# Fitting a nanobody to a strand and a helix

The surface at stake is a patch where a short strand, the loops at its two ends and a neighbouring helix lie side by side. The strand offers exposed backbone and aromatic side chains. One loop carries acidic groups, and the helix adds basic ones along with a tyrosine. The patch belongs to an Immunity protein 40 domain-containing protein from *Bergeyella zoohelcum*, and the binder covering it is a nanobody, a single antibody domain that makes contact mostly through its three CDR loops.

Target sequence: MKRIEQLKDIKSISLVNYGVNNIAFNIQDIKKVLNILKRLNIAVKGGDIWIMRNGELHLTYDNWFCDQLENEMYLMYVERSIEKTQTYIDNYPLDDHAYVEIVI

Starting nanobody: QVQLVESGGGLVQAGGSLTLSCVASGRTFSRYAMGWFRQAPGKEREFVAAISSGGGSTNYADSVKGRFTISRDDAKNTVYLQMNSLKPEETAVYYCAATSFNFPLPLEKVYDYWGQGTQVTVSS

In silico complex, binder last:
């Protein structure tokens, strides 16, 4: 996630100290993040799950992706990618220490 | 996009064995988790087995555990279902499916791509 001004009020953690040029959100905040991305017509290409332990984030290697289909209009891709992301998060085992890195 | 084509179905006697294959078209087969589902006449489609992207983990329906084995060969873009000790109640159309989630989930709705199915008939 590059700097998106509309996400400023949602708490995030920079992944730069872990060698990744992106940010992560607590899993409980992802619905809010996805609603903003949908309003901005920004598709979600995929994401990664991180786990917070003892003040440090650890990559879990749990992930998903959503590629645009060959004949898919972009706005339909946005909606489908948002829906797929929500489905992944809804089926992820509940963990209050889980953080979600979104790739756009 | 991924197109899936099942093969290897047919008639087999109870207690027999059969191997199903599913060939995927597309450059990104290795990124998908793959699953097998089946639908018997008059029943809802049910989960049979799934294998993660990369093949590191598997998931089986309780009814087939120990008798069926799912495997994949990413070089051939193919997923297999080895079915041993077949029972008449396993007569069904068997479907191959692919998901962009890296887990071998037993949940039908997360699979985006489906084959047309192959008939397996287990006679008494």
């Amino acid at each position: 996630m590059k700097r998106i001004e509309q996400l400023k009020d949602i708490k995030s953690i920079s992944l730069v100290n872990y060698g990744v040029n992106n940010i992560a959100f607590n899993i409980q905040d992802i619905k809010k993040v996805l609603n903003i991305l949908k309003r901005l017509n920004i598709a979600v290409k995929g994401g990664d799950i991180w786990i917070m332990r003892n003040g440090e984030l650890h990559l879990t290697y749990d992930n998903w992706f959503c590629d645009q289909l060959e004949n898919e209009m972009y706005l339909m891709y946005v909606e489908r990618s948002i829906e797929k992301t929500q489905t992944y998060i809804d089926n992820y085992p509940l963990d209050d220490h889980a953080y979600v890195e979104i790739v756009i | 996009q991924v197109q899936l084509v099942e093969s290897g179905g047919g008639l087999v006697q109870a207690g027999g064995s059969l191997t199903l294959s599913c060939v995927a078209s597309g450059r990104t087969f290795s990124r998908y988790a793959m699953g097998w589902f089946r639908q018997a006449p008059g029943k809802e489609r049910e989960f049979v087995a799934a294998i993660s992207s990369g093949g590191g983990s598997t998931n089986y329906a309780d009814s087939v555990k120990g008798r069926f084995t799912i495997s994949r060969d990413d070089a051939k873009n193919t997923v297999y279902l080895q079915m041993n000790s077949l029972k008449p109640e396993e007569t069904a159309v068997y479907y191959c499916a692919a998901t962009s989630f890296n887990f071998p989930l037993p949940l039908e709705k997360v699979y985006d791509y489906w084959g047309q199915g192959t008939q397996v008939t287990v006679s008494s």

Residues are numbered sequentially along each chain, not by an antibody scheme. On the target, N63 to C66 form the strand, Y61, D62 and D67 to E70 lie in the loops, and R80 to N91 belong to the helix. In the starting model, the binder's CDR3 does most of the work, with R31 and Y32 of CDR1 beside it on target F65.

Nothing here has been measured in a laboratory: the structures are computed, and each effect is judged by how confident a structure prediction model is in the interface. Whether any of these designs really binds is unknown. Each mutant below is compared with the incumbent, the best design so far, and replaces it only if it ranks better.

## The end of CDR3 and the edge of CDR2

The first substitution is D112->Q, near the end of CDR3. In the starting design, the acidic D112 forms a salt bridge with target K84. Glutamine is similar in shape but carries no charge. The mutant ranks worse, and the starting design stays the incumbent. The model gives no trustworthy placement for Q112, so its new contacts can't be read. The likely reason is the lost negative charge, which had a basic partner on the helix.

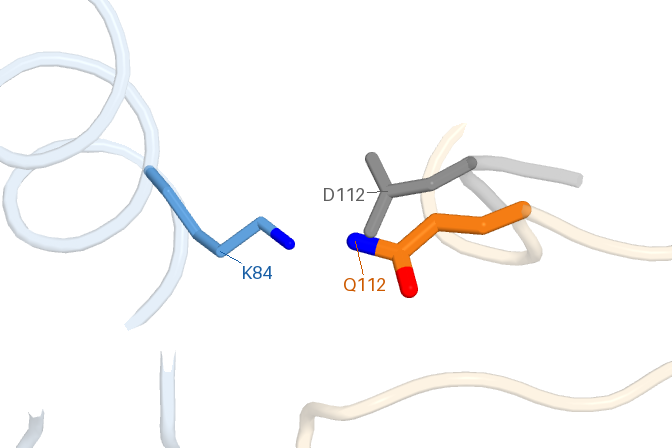
Close-up of D112->Q beside target K84, with the old side chain in gray, the new one in orange and the target in blue. Here and below, any dashes link polar atoms that lie close in one sampled model; the text counts only contacts that most of the models share.

Next comes S53->R, in CDR2. S53 makes no steady contact with the target, so this substitution puts a long, positively charged side chain where a small one was idle. The mutant ranks far better and becomes the incumbent. R53 now hydrogen-bonds to target N63, and the binder's Q1 packs against target E70. There are losses too: R31 gives up a salt bridge with target D67, S100 its backbone pairing with F65, and F103 its packing on D62. A plausible reading is that arginine's length and polarity let it reach a polar strand residue that serine could not.

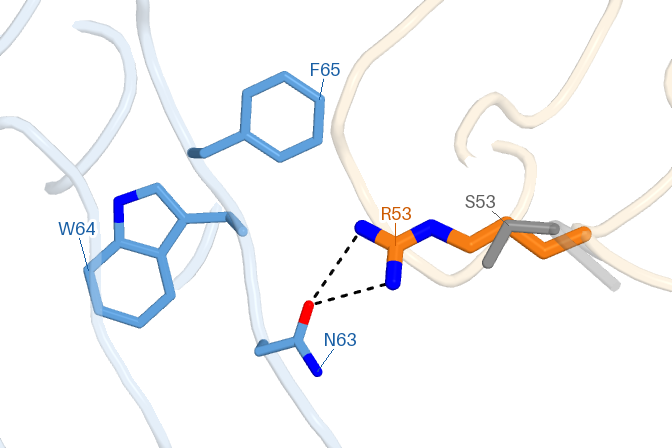
Close-up of S53->R near target N63, W64 and F65.

Position 112 is then tried again, with D112->Y. In the incumbent, D112 bridges to both R80 and K84 on the target helix and packs on K84. Tyrosine is larger, aromatic and uncharged. This mutant ranks far worse and is dropped. Again the model finds no dependable position for the new residue. Both uncharged replacements at 112 fall short, which fits a need for negative charge facing the two basic side chains.

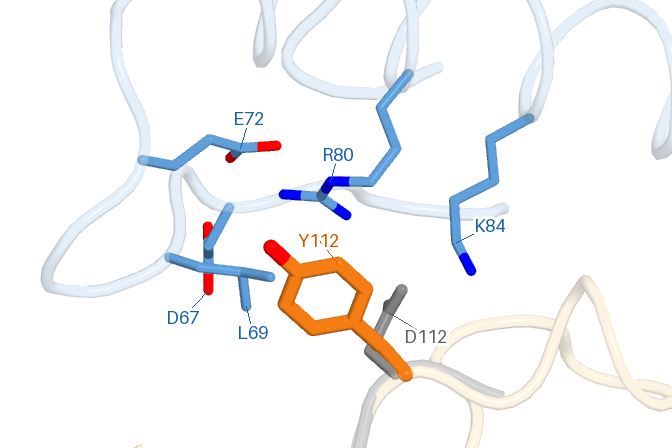
Close-up of D112->Y, laid onto the earlier design's pose, with target D67, L69, E72, R80 and K84.

## The middle of CDR3 over the helix

F101->V changes a residue at the centre of the interface. The ring of F101 packs on target W64, K84, T87 and Y88, spanning strand and helix. Valine is also hydrophobic, but much smaller and without a ring. The substitution is predicted to be severely damaging, so F101 stays. No confident arrangement emerges for V101. The probable cause is that valine is too small to fill the space the phenylalanine occupies.

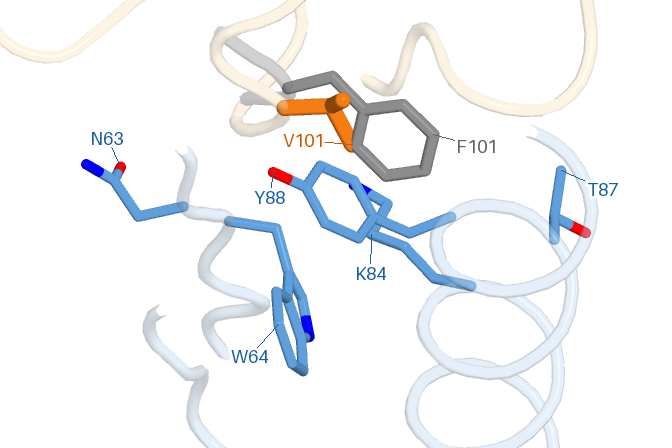
Close-up of F101->V among target N63, W64, K84, T87 and Y88.

V110->I, further along CDR3, is a gentler change that adds a single carbon. V110 touches the target through its backbone, which hydrogen-bonds to K84. The mutant ranks better and is carried forward as the new incumbent. I110 keeps the same backbone bond, while S100 regains its backbone pairing with target F65. The contacts show nothing new made by the isoleucine side chain itself, so they don't really explain the gain.

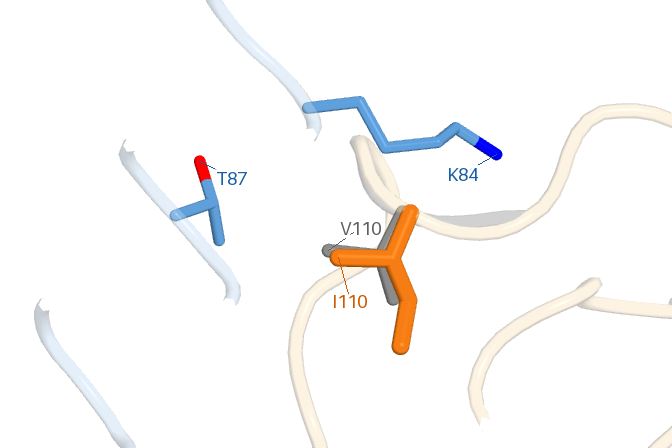
Close-up of V110->I near target K84 and T87.

## Position 100 against the strand

S100 sits directly against target F65. Its backbone pairs with the backbone of F65, while its small side chain hydrogen-bonds to that same backbone and packs on the residue. S100->I replaces it with a bulkier, purely hydrophobic side chain. The mutant ranks far worse, and the incumbent keeps its serine. The model can't place I100 with confidence. Isoleucine may simply be too large for a spot this close to the strand.

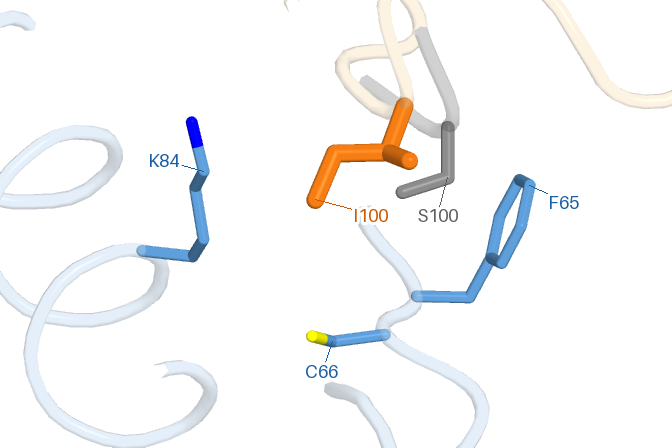
Close-up of S100->I beside target F65, C66 and K84.

S100->G goes the other way and removes the side chain altogether. The serine's own hydrogen bond and packing are at stake, as is the backbone pairing. The mutant ranks better and becomes the incumbent. G100 keeps the backbone pairing with F65 and gives up the side-chain contacts. It seems that the pairing matters more here than anything the serine side chain added, and that a smaller residue suits the tight spot.

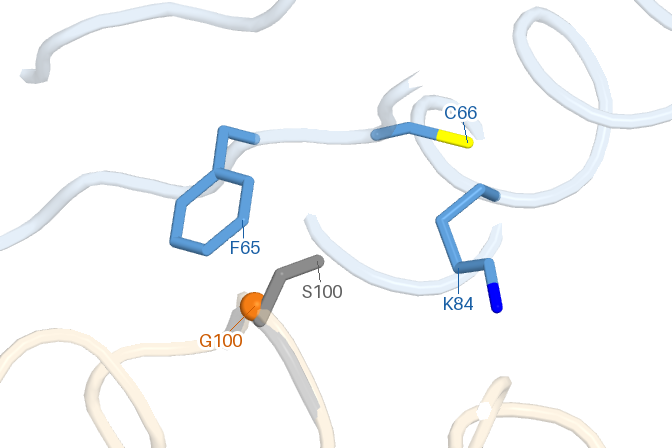
Close-up of S100->G beside target F65, C66 and K84.

With glycine in place, G100->H tests a large, polar, aromatic side chain at the same position. G100 has only its backbone pairing with F65 to lose. The substitution is predicted to be strongly damaging and is not kept. H100 packs on F65 and its side chain hydrogen-bonds to the F65 backbone, but the backbone pairing is gone, and so is a hydrogen bond from the binder's Q1 to the backbone of target Q68. Histidine's bulk probably costs more than its new contacts return.

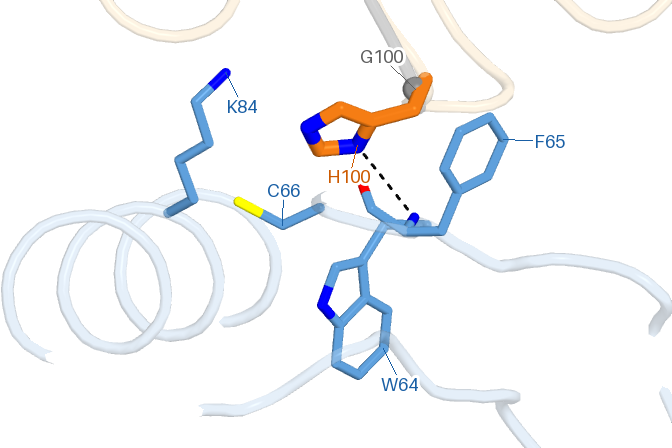
Close-up of G100->H with target W64, F65, C66 and K84.

G100->D introduces a negative charge instead, again where only the backbone pairing with F65 exists. This mutant also ranks far worse, so G100 remains. On paper it gains a good deal: the pairing survives, D100 packs on F65, and a salt bridge forms with target K84. However, D100 also lies near target D67, which has the same charge. Elsewhere, Y32 loses its packing on F65 and I110 its backbone bond to K84. Repulsion between the two acids is a reasonable suspect, along with the added size.

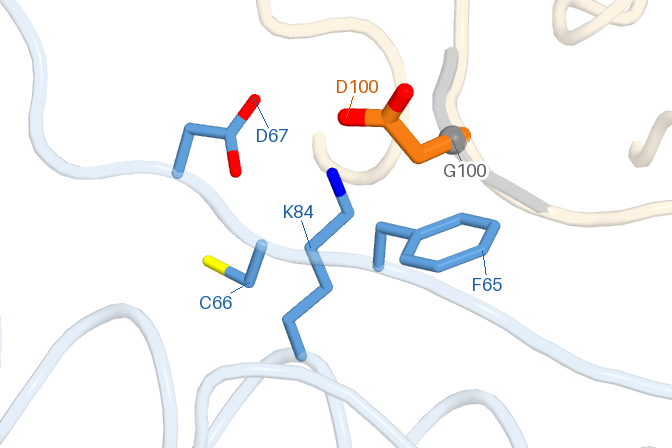
Close-up of G100->D with target F65, C66, D67 and K84.

## CDR2 and CDR1 beside the strand

R53->W returns to CDR2, where R53 hydrogen-bonds to target N63. Tryptophan offers a broad aromatic surface in place of a long charged chain. The mutant ranks worse, leaving R53 in the incumbent. W53 makes only glancing contact with target Y61 and N63. Its largely nonpolar ring system appears to be a poor substitute for the arginine's polar bond.

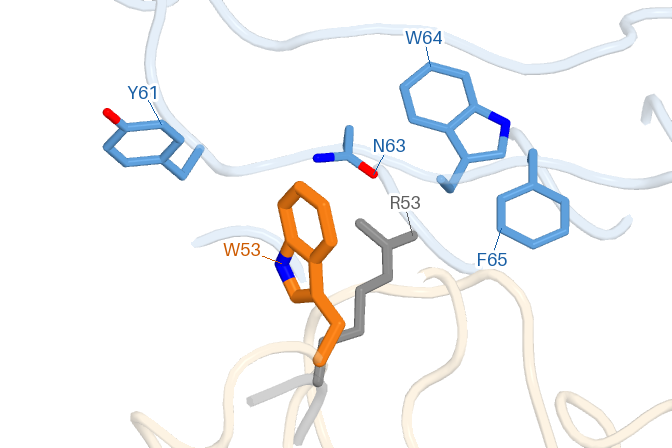
Close-up of R53->W near target Y61, N63, W64 and F65.

In CDR1, R31->G removes a side chain that packs on target F65. The result ranks worse, and the incumbent is unchanged. G31 hardly meets F65, and F101 loses its contact with T87. With no side chain, glycine cannot cover the aromatic residue as arginine does, which is the simplest explanation.

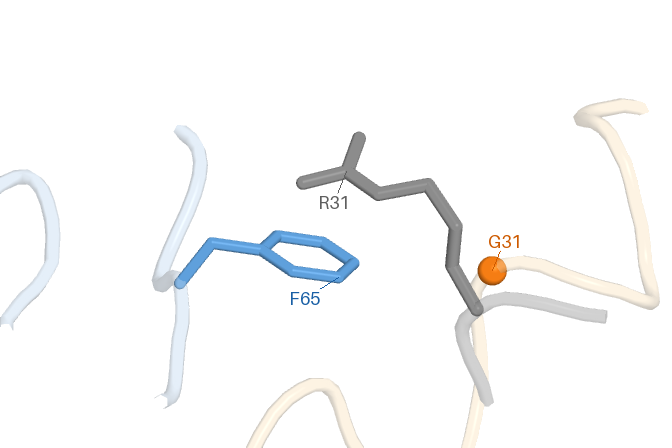
Close-up of R31->G beside target F65.

## The aromatic residues of CDR3

F101->L revisits the central phenylalanine, which still packs on target W64, K84, T87 and Y88. Leucine is larger than valine and hydrophobic, but has no ring. The mutant ranks worse, so F101 is retained. L101 still packs on W64, K84 and Y88 and loses only T87. Since most of the contacts survive, the flat aromatic surface itself may be what is missed.

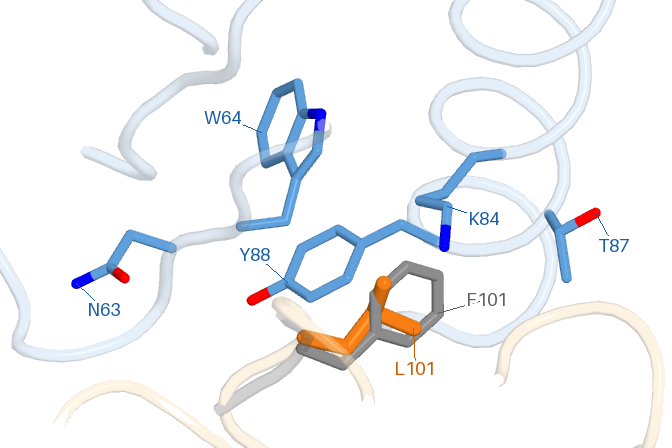
Close-up of F101->L among target N63, W64, K84, T87 and Y88.

F103->M swaps another phenylalanine, two positions along, for a flexible, unbranched hydrophobic residue. F103 packs on target Y88. The substitution is predicted to be tolerated, with a rank about level with the incumbent, which therefore stays. M103 packs on Y88 as well, so a hydrophobic side chain of similar size seems to be enough here.

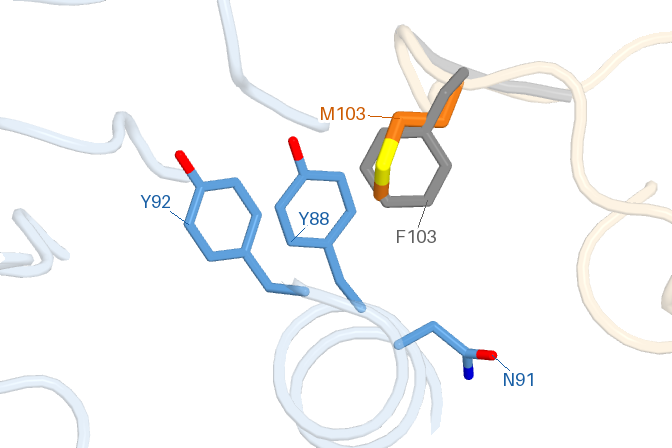
Close-up of F103->M near target Y88, N91 and Y92.

F101->Y keeps the ring at 101 and adds a hydroxyl group. The contacts at stake are the same four as before. This time the mutant ranks about the same, and the incumbent is kept. Y101 packs on W64, K84 and Y88, loses T87, and gains side-chain hydrogen bonds to the backbone of K84 and Y88. Keeping the aromatic ring probably accounts for the tolerance, while the extra bonds bring no visible benefit.

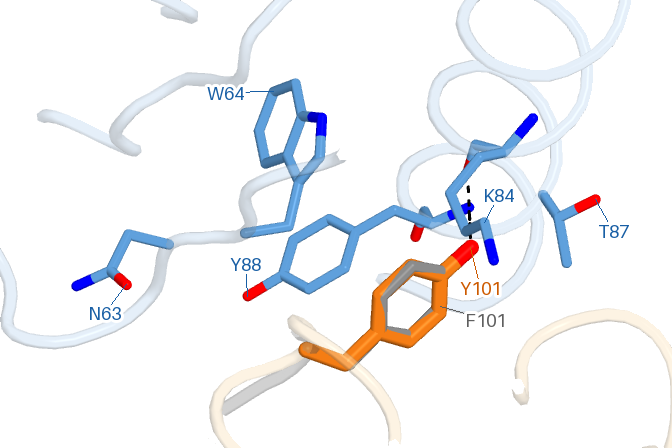
Close-up of F101->Y among target N63, W64, K84, T87 and Y88.

## The far stretch of CDR3 along the helix

I110->A trims the side chain at 110, whose listed contact is a backbone hydrogen bond to target K84. The outcome is essentially unchanged, and I110 stays. A110 has only a faint contact with K84. That the loss costs so little suggests this position is not critical, though the contacts alone don't show why.

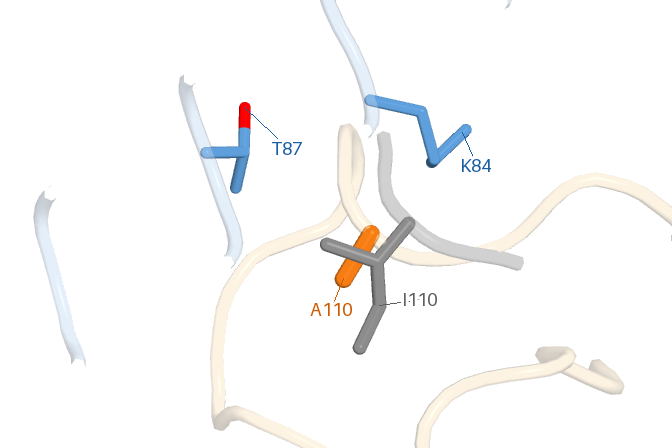
Close-up of I110->A near target K84 and T87.

K109->Q replaces a basic residue with a neutral polar one. K109 hydrogen-bonds to K84 through its backbone and packs on T87. The mutant ranks on a par with the incumbent and is not adopted. Q109 keeps just a slight contact with K84. The lysine's charge has no listed partner on the target, which may be why losing it matters little.

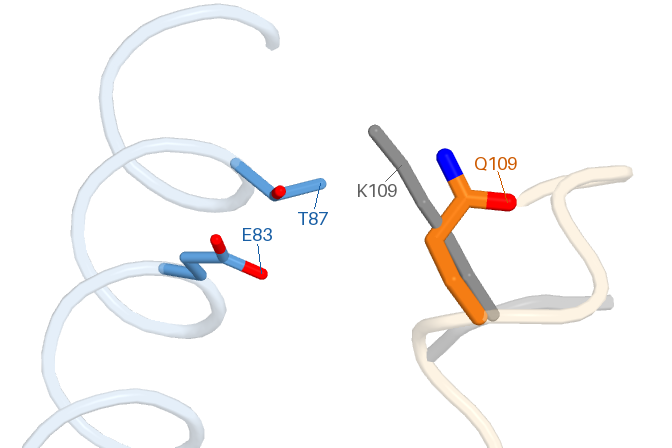
Close-up of K109->Q near target E83 and T87.

L105->I exchanges two hydrophobic side chains of equal size but different branching. L105 packs on target N91. There is no meaningful difference in rank, and the leucine remains. I105 packs on N91 too, as expected for such similar residues.

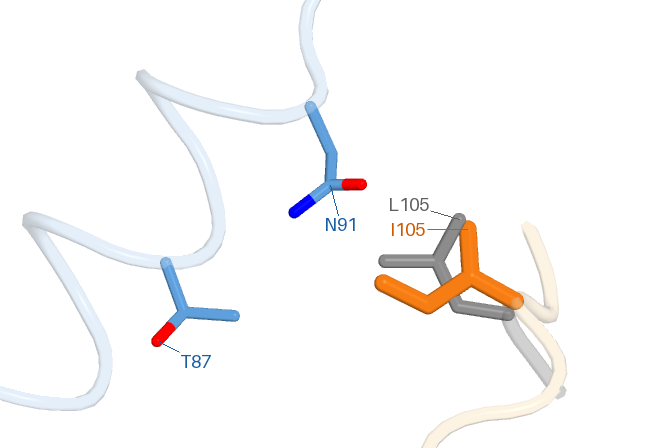
Close-up of L105->I near target T87 and N91.

## The best design and what this target wants

The best design overall is the starting nanobody with S53->R + V110->I + S100->G, and it is predicted to be far better than the start.

Best nanobody: QVQLVESGGGLVQAGGSLTLSCVASGRTFSRYAMGWFRQAPGKEREFVAAISRGGGSTNYADSVKGRFTISRDDAKNTVYLQMNSLKPEETAVYYCAATGFNFPLPLEKIYDYWGQGTQVTVSS

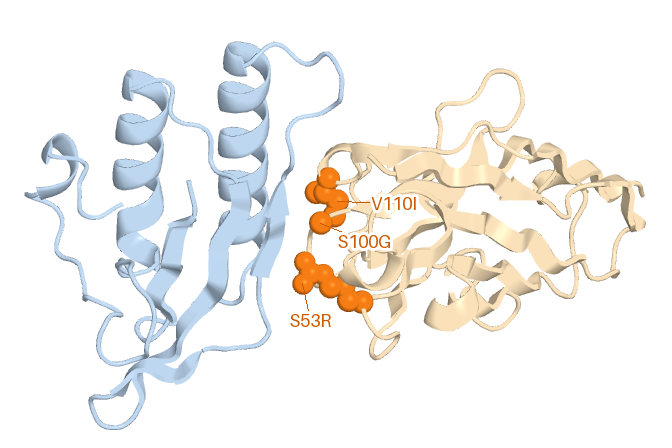
The whole complex, with the target in pale blue, the binder in pale orange and the side chains that differ from the start as orange spheres.

The predictions favor a binder that lies close along the strand and sets an aromatic ring between strand and helix. Position 100 calls for glycine, which keeps the backbone pairing with target F65. Serine is workable, but isoleucine, histidine and aspartate all rank far worse, even when they add contacts. Position 101 needs an aromatic ring against W64, K84 and Y88: phenylalanine and tyrosine are level, leucine is worse and valine much worse.

Position 112 should stay acidic, facing R80 and K84, since neither uncharged replacement holds up. At 53, a long polar side chain that can reach N63 is favored over both serine and tryptophan. At 31, arginine is preferred to glycine for covering F65, although no other side chain has been tried.

The remaining positions are more forgiving. At 103 and 105, the hydrophobic swaps tested are tolerated, and 109 accepts glutamine. Position 110 is less clear: isoleucine ranks above valine, yet alanine matches isoleucine, so side-chain size there is no firm guide.

What to avoid, then, is bulk or negative charge at 100, loss of the ring at 101, and loss of the acid at 112. A new contact is not proof of a better design: both histidine and aspartate at 100 gain contacts with the target and still rank far worse.